Researcher: The target is a YchJ-like middle NTF2-like domain-containing protein from Actinomycetes.

Target sequence: MTVEEPATAEALMRSRFRAFRDGDAAWLLRTWHPTTAPESLDLTGGPDWRGLQIVDTEAGGPDDTTGIVEFRATYRQSDGGIGVQHERSRFVREDGRWFYVDGDVT

Starting nanobody: QWQLVESGGGLVQAGGSLRLSCTASGFSISPYVMGWYRQTAGNEREWVAFINYRGSTLYADSVKGRFTISRDNAKNTVYLQMNSLKPEDTAVYYCAARYYRSYGKRHWGQGTPVTVSS

Predicted structure:
């Protein structure tokens, strides 16, 4: 099956959230800039991701080459509580493809 | 104890050059993605350049062609050569390290200020 390229940084971020939730390490690694990407990615034992809220974006549109996506992701903790990860993620577009570069988690 | 220490910042005229160094102690940079970031007062820290454990580099558009990141694993040091400096490059510059098998966790330096006067 051919994988559709996200047209914007936000669309890429939403697809990466789904990949984290679904354990799709291959999609995460494919969309990670090669310079900053981990060699491998083990998603076992990670958070039980439940929801995503886009808080803001800076650039990252179809005609841009850089973008920032600020979001909150919610997850269920092992004790049944709800956790929130707030992140400001940075993206670049190279050769028509968006890549995740880096992010600040709070 | 793990540390990153930046040096080489200072005051320089527009058009000039500076070379920043970041030396690690307590760990080897060999398996790390090394990076430089910068921050101006009242703003978020923004990335400037990355170099991975295999030597591949990535630059922010605002510095491409003017700045060069390099690493010397034997000296446990990462460099940022900054040429054709502009007043807009004025910032505190931070070195960062992230293990190649990990994401999200970074070791930060204390920063070295750079002022570019016109």
């Amino acid at each position: 099956m051919t994988v559709e390229e996200p047209a914007t940084a936000e669309a890429l971020m939403r697809s990466r959230f789904r990949a984290f939730r679904d354990g799709d390490a291959a999609w995460l690694l494919r969309t990670w800039h090669p310079t900053t990407a981990p060699e491998s990615l083990d998603l076992t034992g990670g958070p039980d991701w439940r929801g995503l809220q886009i808080v803001d974006t800076e650039a990252g549109g179809p005609d841009d080459t850089t973008g920032i996506v600020e979001f909150r992701a919610t997850y269920r903790q092992s004790d049944g509580g709800i956790g929130v990860q707030h992140e400001r993620s940075r993206f670049v577009r190279e050769d028509g493809r968006w890549f995740y570069v880096d992010g600040d988690v709070t | 104890q793990w540390q990153l220490v930046e040096s080489g910042g200072g005051l320089v005229q527009a058009g000039g050059s500076l070379r920043l160094s970041c030396t690690a102690s307590g760990f080897s940079i060999s398996p790390y993605v090394m990076g430089w970031y910068r921050q101006t007062a009242g703003n978020e820290r923004e990335w400037v350049a990355f170099i991975n454990y295999r030597g591949s580099t990535l630059y922010a558009d605002s510095v491409k062609g003017r700045f060069t990141i390099s690493r010397d694993n034997a000296k446990n040091t990462v460099y940022l050569q900054m040429n054709s400096l502009k007043p807009e490059d004025t910032a505190v510059y931070y070195c960062a390290a992230r293990y190649y098998r990990s994401y999200g966790k970074r070791h930060w330096g204390q920063g070295t200020p750079v002022t570019v006067s016109s």

Modeller: Every structure and effect discussed here is predicted, and none is measured.

Researcher: Numbering each chain sequentially, what does R101S in the binder's CDR3 do?

Modeller: It is predicted to destabilize the complex severely. Arg101 only grazes the target's Pro38, Glu39 and Ser40, yet with serine the nanobody has no reliable placement. Such light contacts hardly explain this, though a positive charge near the acidic Glu39 may matter.

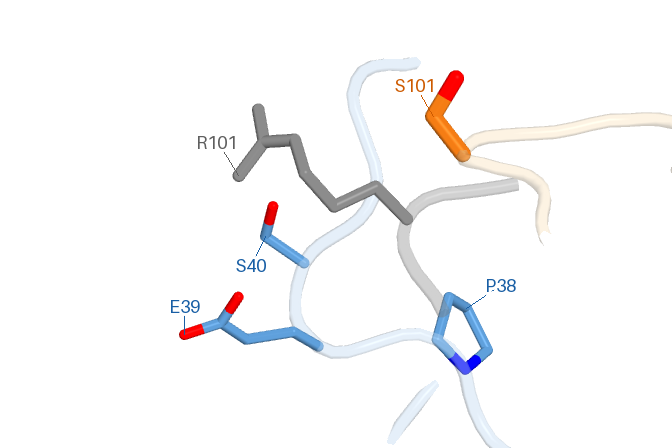
R101S is overlaid on the parent pose, with the old side chain gray, the new one orange, and target Pro38, Glu39 and Ser40 blue. Throughout, dashed lines are the polar contacts of just the one model drawn; some don't hold up in repeat predictions, and the text doesn't count them.

Researcher: What about F50Q in CDR2?

Modeller: Predicted binding is greatly reduced. Phe50 rests against target Thr36, Val101 and Asp102, spanning a loop and a strand. Flexible, polar glutamine probably cannot replace that broad nonpolar surface, and no clear binding mode emerges.

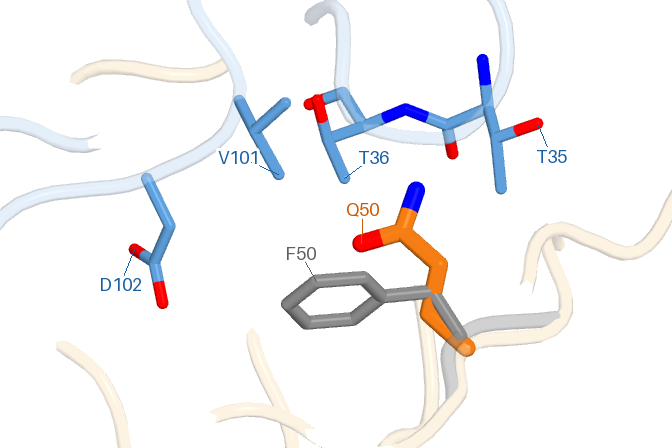
F50Q is overlaid on the parent pose beside target Thr35, Thr36, Val101 and Asp102.

Researcher: And F50T together with T57H?

Modeller: The pair is predicted to be very harmful, leaving the pose uncertain. Threonine is much smaller than the Phe50 it replaces, while histidine adds bulk where CDR2 skims target Thr35. Losing the ring is a plausible cause, but the two effects cannot be separated.

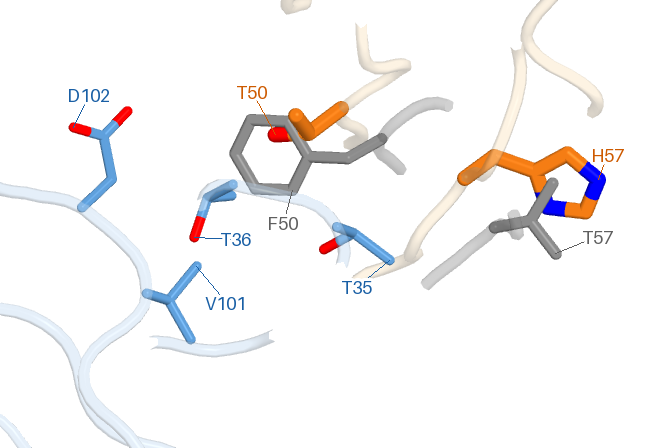
F50T and T57H appear with target Thr35, Thr36, Val101 and Asp102.

Researcher: How does a candidate combining I51S and R101S fare?

Modeller: Its predicted binding is sharply reduced, with no dependable pose. Ile51 in CDR2 makes only marginal contact with target Thr35. Since R101S alone is already so costly, this says little about position 51.

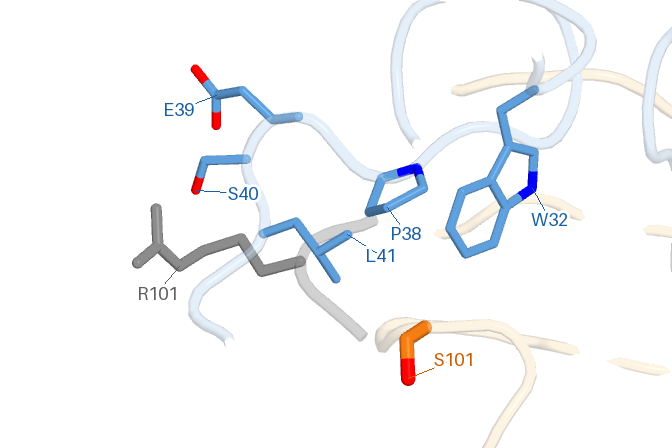
R101S from this pair is superimposed on the parent pose near target Trp32 and Pro38 through Leu41.

Researcher: What happens with S102W and R106T, both in CDR3?

Modeller: Together they are predicted to destabilize the complex strongly. Arg106 forms salt bridges with target Asp102 and Asp104 and a hydrogen bond to the backbone of target Gly103. Threonine lacks the charge and reach for that network, while tryptophan puts a large ring where Ser102 just brushes target Pro38. Either could account for the unresolved pose.

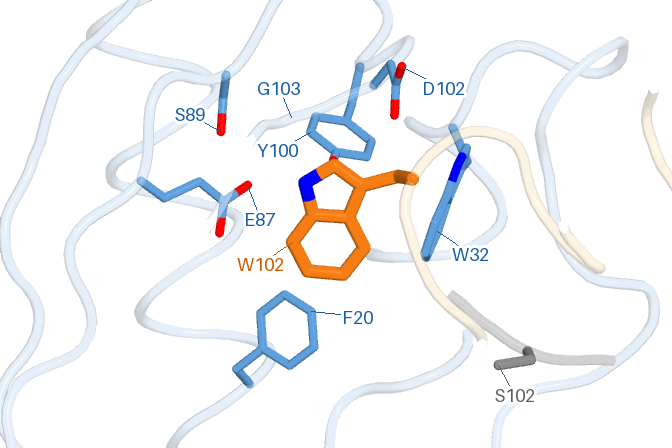
S102W is overlaid on the parent pose among target residues including Phe20, Trp32, Asp102 and Gly103.

Researcher: And N52Q with R106H?

Modeller: This combination is also predicted to be very harmful, with no convincing docked arrangement. Asn52 in CDR2 lies against target Thr35, and glutamine lengthens that side chain. Histidine is shorter than arginine and mostly neutral, so it probably serves the target's aspartates poorly, although neither mutation is seen alone.

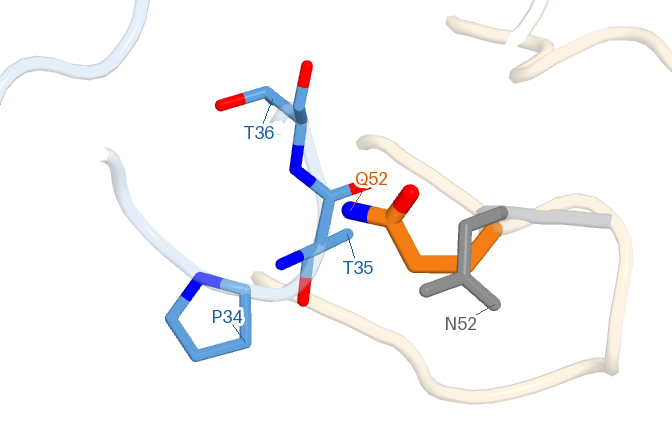
N52Q is placed on the parent pose beside target Pro34, Thr35 and Thr36.

Researcher: What does L58D do in CDR2?

Modeller: It greatly reduces predicted binding. Leu58 nestles against target His33, Thr35 and Val101, whereas the aspartate candidate cannot be placed reliably. Burying a charge where a hydrophobic side chain sits is likely expensive.

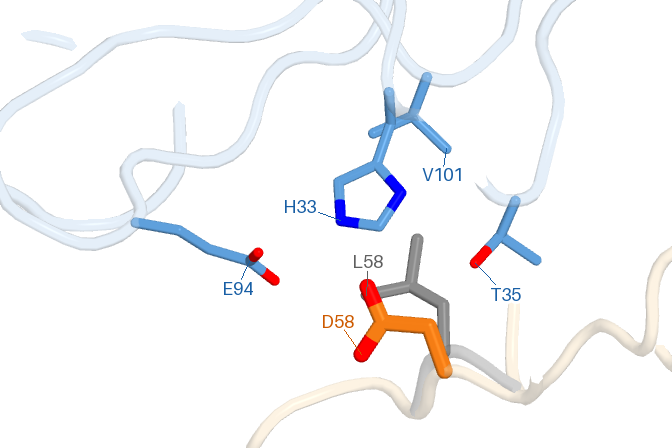
L58D is overlaid on the parent pose with target His33, Thr35, Glu94 and Val101.

Researcher: And S56F, in the same loop?

Modeller: A large destabilization of the complex is predicted, and the pose becomes uncertain. Ser56 sits at the edge of contact with target Thr35. A phenyl ring may crowd that loop, and it has no hydroxyl to offer the threonine.

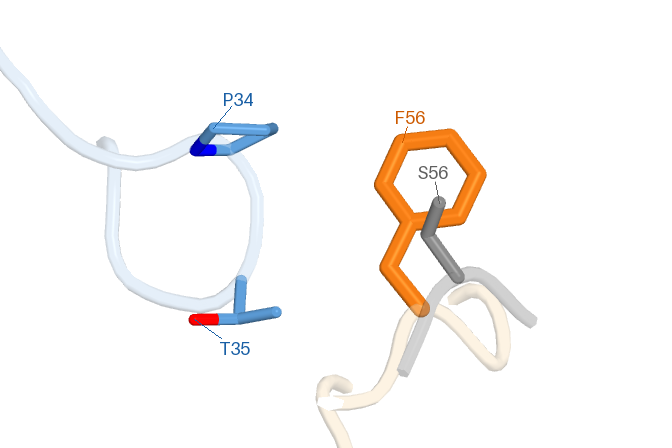
S56F appears beside target Pro34 and Thr35.

Researcher: How about Y53F plus R101Y?

Modeller: Predicted binding is much reduced, with no settled pose. Tyr53 in CDR2 and Arg101 both lightly touch target Glu39. The mutations remove a hydroxyl and a positive charge near that carboxylate, which may matter, but their shares are unknown.

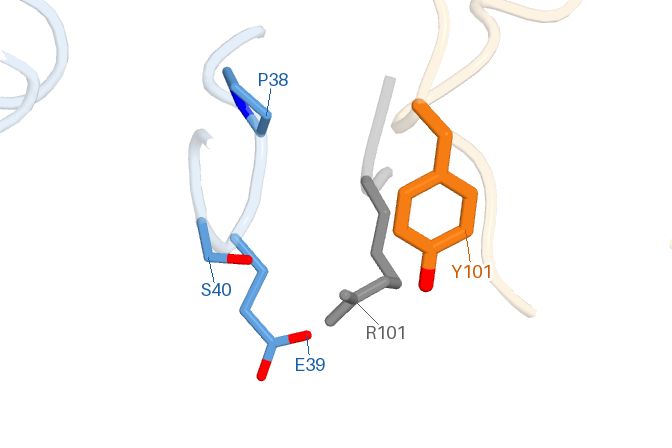
R101Y is superimposed on the parent pose near target Pro38, Glu39 and Ser40.

Researcher: What is the effect of R98I in CDR3?

Modeller: It is predicted to be highly harmful. Arg98 donates a hydrogen bond to the backbone of target Thr36. An isoleucine side chain cannot do so, which may be why the candidate lacks a well-defined pose.

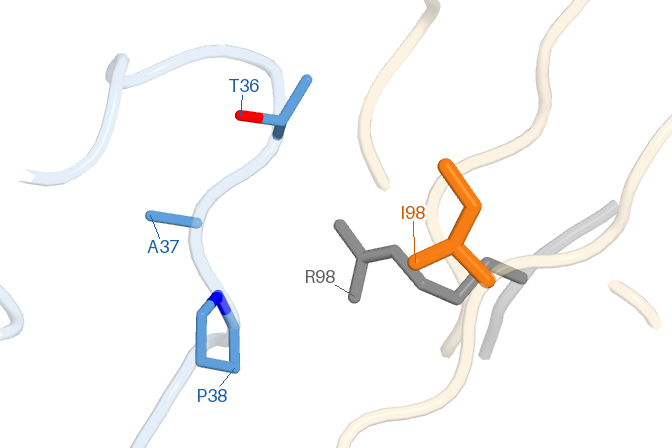
R98I is shown with target Thr36, Ala37 and Pro38.

Researcher: And Y103F, further along CDR3?

Modeller: It is predicted to destabilize the complex severely, leaving no trustworthy placement. Tyr103 leans on target Trp32 and Leu41. Phenylalanine keeps the ring and loses only the hydroxyl, so those packing contacts do not explain the result.

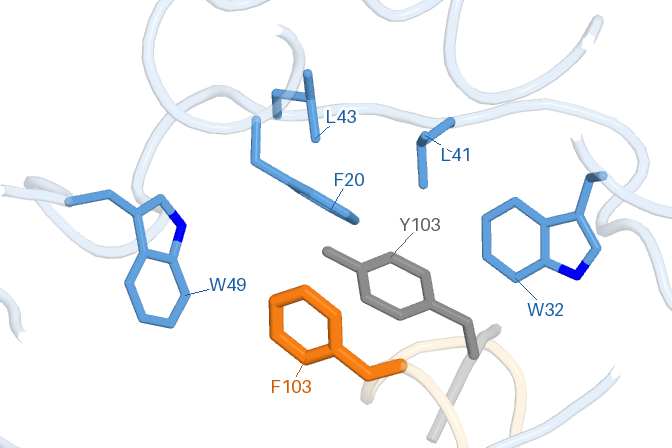
Y103F is overlaid on the parent pose among target Phe20, Trp32, Leu41, Leu43 and Trp49.

Researcher: What does V33I do in CDR1?

Modeller: Predicted binding is improved. Val33 scarcely reaches target Thr35, whereas isoleucine, one carbon larger, packs against Thr36 and probably fills spare room. Elsewhere, binder Tyr37 and Trp47 gain packing against target Asp102 and Val101 respectively, and binder Ser56 gains a hydrogen bond to Thr35. This candidate becomes the parent sequence.

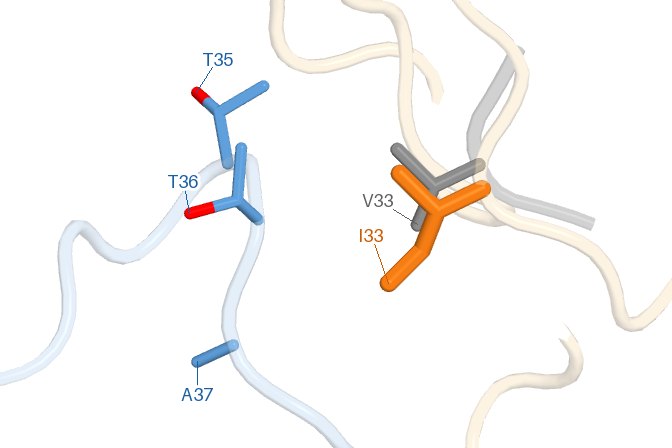
V33I appears with target Thr35, Thr36 and Ala37.

Researcher: On that parent sequence, what about F50Y?

Modeller: It is predicted to be very harmful, with no reliable pose. Tyrosine retains the ring that meets target Thr36, Val101 and Asp102, but its hydroxyl may find neither room nor a partner. Taken with F50Q, this suggests a site that needs a closely fitting nonpolar group.

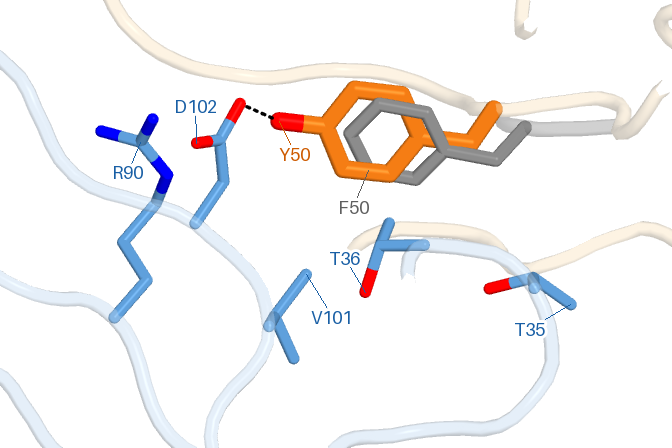
F50Y is shown among target Thr35, Thr36, Arg90, Val101 and Asp102.

Researcher: And R101N?

Modeller: Predicted binding is sharply reduced, and the placement is unclear. In this parent sequence Arg101 only skims target Pro38 and Ser40, so contacts again explain little. Asparagine, like serine, lacks arginine's length and charge, either of which could matter.

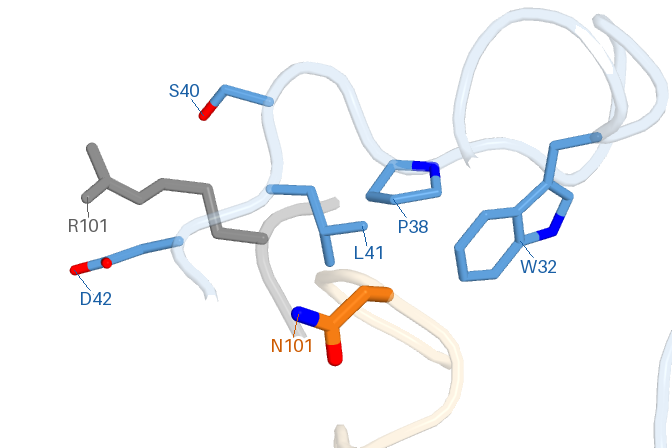
R101N is overlaid on the parent pose near target Trp32, Pro38, Ser40, Leu41 and Asp42.

Researcher: How does G104D in CDR3 fare?

Modeller: It is predicted to stabilize the complex and joins the parent sequence. Neither glycine nor aspartate here touches the target consistently, and binder Tyr103 even loses its packing against target Phe20, so contacts do not account for the gain. Replacing glycine might restrict the loop's flexibility, but that is conjecture.

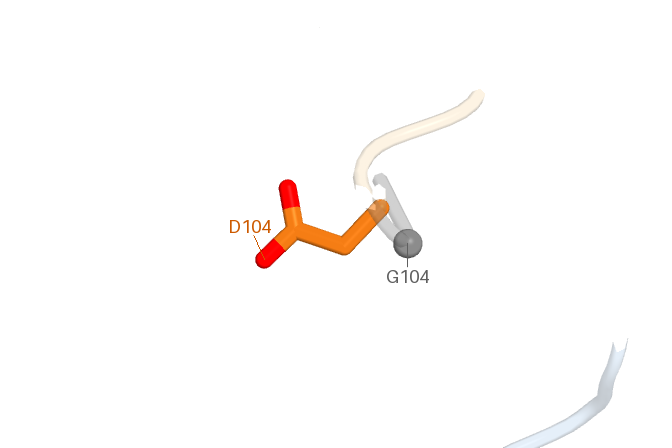
G104D is shown with no target residue near enough to draw.

Researcher: What about I33L together with Y100K?

Modeller: The pair is predicted to be helpful, and both enter the parent sequence. Leu33 packs against target Thr36 as isoleucine does. In CDR3, Lys100 keeps tyrosine's packing and backbone-to-backbone hydrogen bond with target Glu39 and adds a salt bridge to it. Binder Arg101 now pairs with that glutamate too. Better charge matching is a plausible reason, though neither mutation can be credited alone.

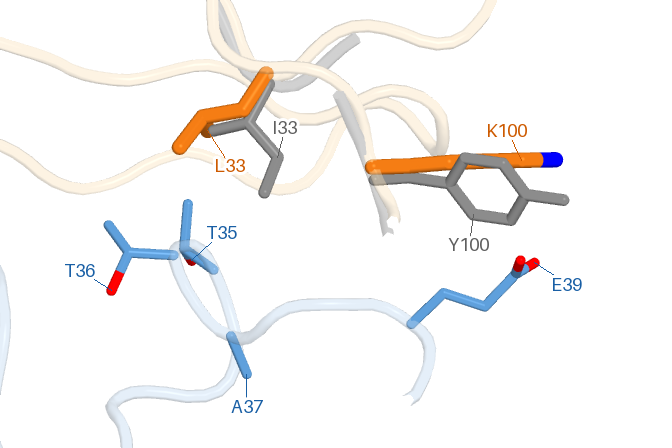
Y100K and I33L appear with target Thr35, Thr36, Ala37 and Glu39.

Researcher: And N52F with R101Q?

Modeller: They greatly reduce predicted binding and leave the pose undetermined. Asn52 now hydrogen-bonds to the backbone of target Thr35 as well as packing there, and phenylalanine's side chain cannot form such a bond. Neutral glutamine cannot keep Arg101's salt bridge to target Glu39. Both losses may contribute.

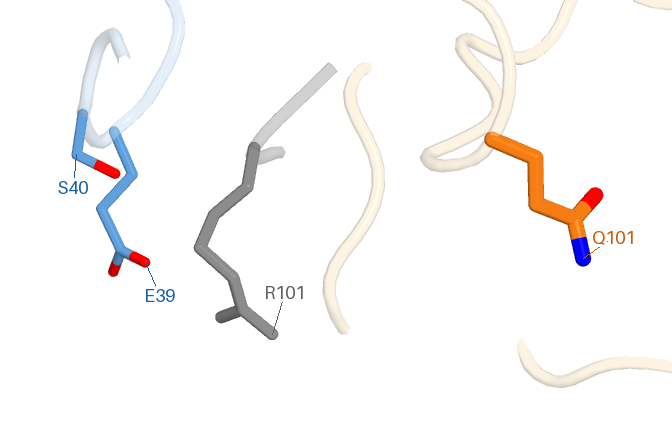
R101Q is superimposed on the parent pose beside target Glu39 and Ser40.

Researcher: What do R98G and R106K do together?

Modeller: They are predicted to destabilize the complex strongly. Lys106 preserves arginine's bonds to target Asp102, Gly103 and Asp104, and likewise sits near the positive charge of target Arg90. Gly98, however, loses the hydrogen bond to target Thr36. The nanobody shifts, and its Lys100 loses its hydrogen bond, packing and salt bridge with target Glu39. That points toward position 98, in line with R98I, without showing R106K to be harmless.

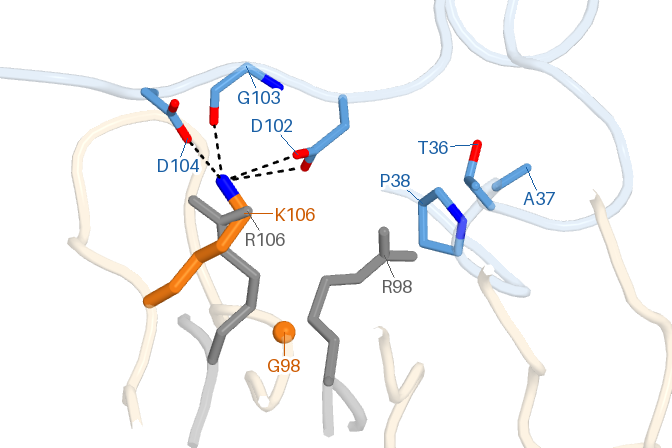
R106K and R98G are shown with target Thr36 through Pro38 and Asp102 through Asp104.

Researcher: And F50A with N52Q?

Modeller: This candidate is predicted to be very harmful to binding, with no clear pose. Alanine strips away the ring that covers target Thr36, Val101 and Asp102, while glutamine may misplace the amide that bonds to target Thr35. The result fits the other Phe50 mutations, although N52Q could add to it.

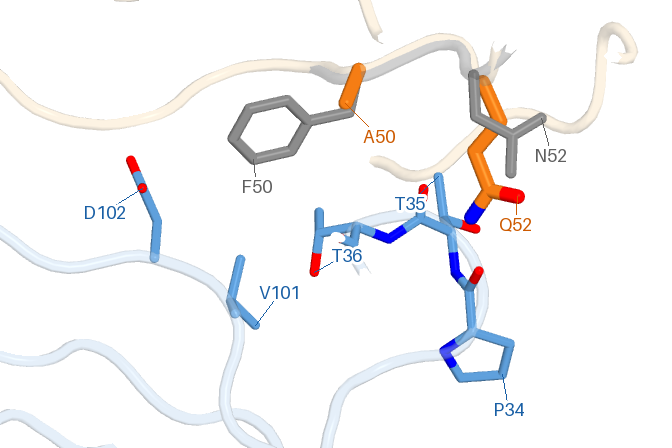
F50A and N52Q are overlaid on the parent pose near target Pro34, Thr35, Thr36, Val101 and Asp102.

Researcher: Which candidate ranks highest overall?

Modeller: The one carrying V33L, Y100K and G104D relative to the start. Its predicted binding is greatly improved, and its interface is modelled with confidence.

Its sequence: QWQLVESGGGLVQAGGSLRLSCTASGFSISPYLMGWYRQTAGNEREWVAFINYRGSTLYADSVKGRFTISRDNAKNTVYLQMNSLKPEDTAVYYCAARYKRSYDKRHWGQGTPVTVSS

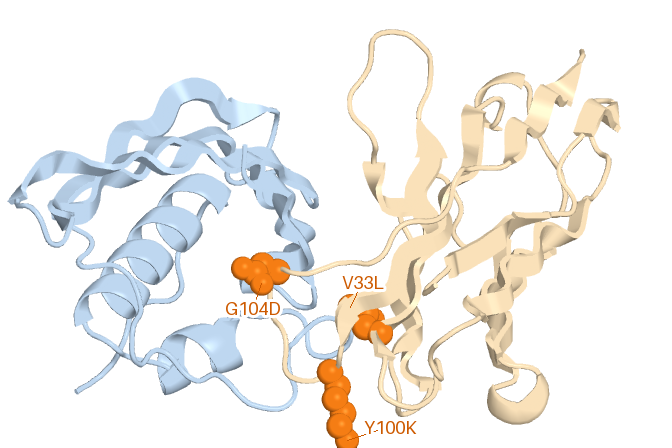
The whole complex shows the target in pale blue and the binder in pale orange, with binder Leu33, Lys100 and Asp104 side chains as orange spheres.

Researcher: What does this target want from a binder?

Modeller: The predictions favor fitted nonpolar side chains around the target's Thr35, Thr36 and Val101: phenylalanine at binder position 50, leucine at 58, and leucine or isoleucine at 33. Hydrogen bonds border that patch, with binder Asn52, Ser56 and Thr57 engaging Thr35, and Arg98 holding the Thr36 backbone.

They also favor positive CDR3 side chains opposite the target's acids, with Lys100 and Arg101 at Glu39, and Arg106 at Asp102 and Asp104. Binder Tyr103 covers target Trp32, Pro38 and Leu41, and aspartate is preferred to glycine at binder position 104 for unclear reasons. The framework contributes too, though no candidate varies it: Tyr37 meets target Asp102, Trp47 lies against target Arg90, Val92 and Val101, and Glu44 through Glu46 engage target Arg88 and Arg90.

The predictions argue against a negative charge at binder position 58, a bulky ring at 56, and giving up arginine at 98 or 101. Removing the charge at 106 also looks risky, though that evidence comes only from paired mutations. Even similar aromatic residues are not interchangeable here, since adding a hydroxyl to binder Phe50 or removing one from Tyr103 greatly reduces predicted binding.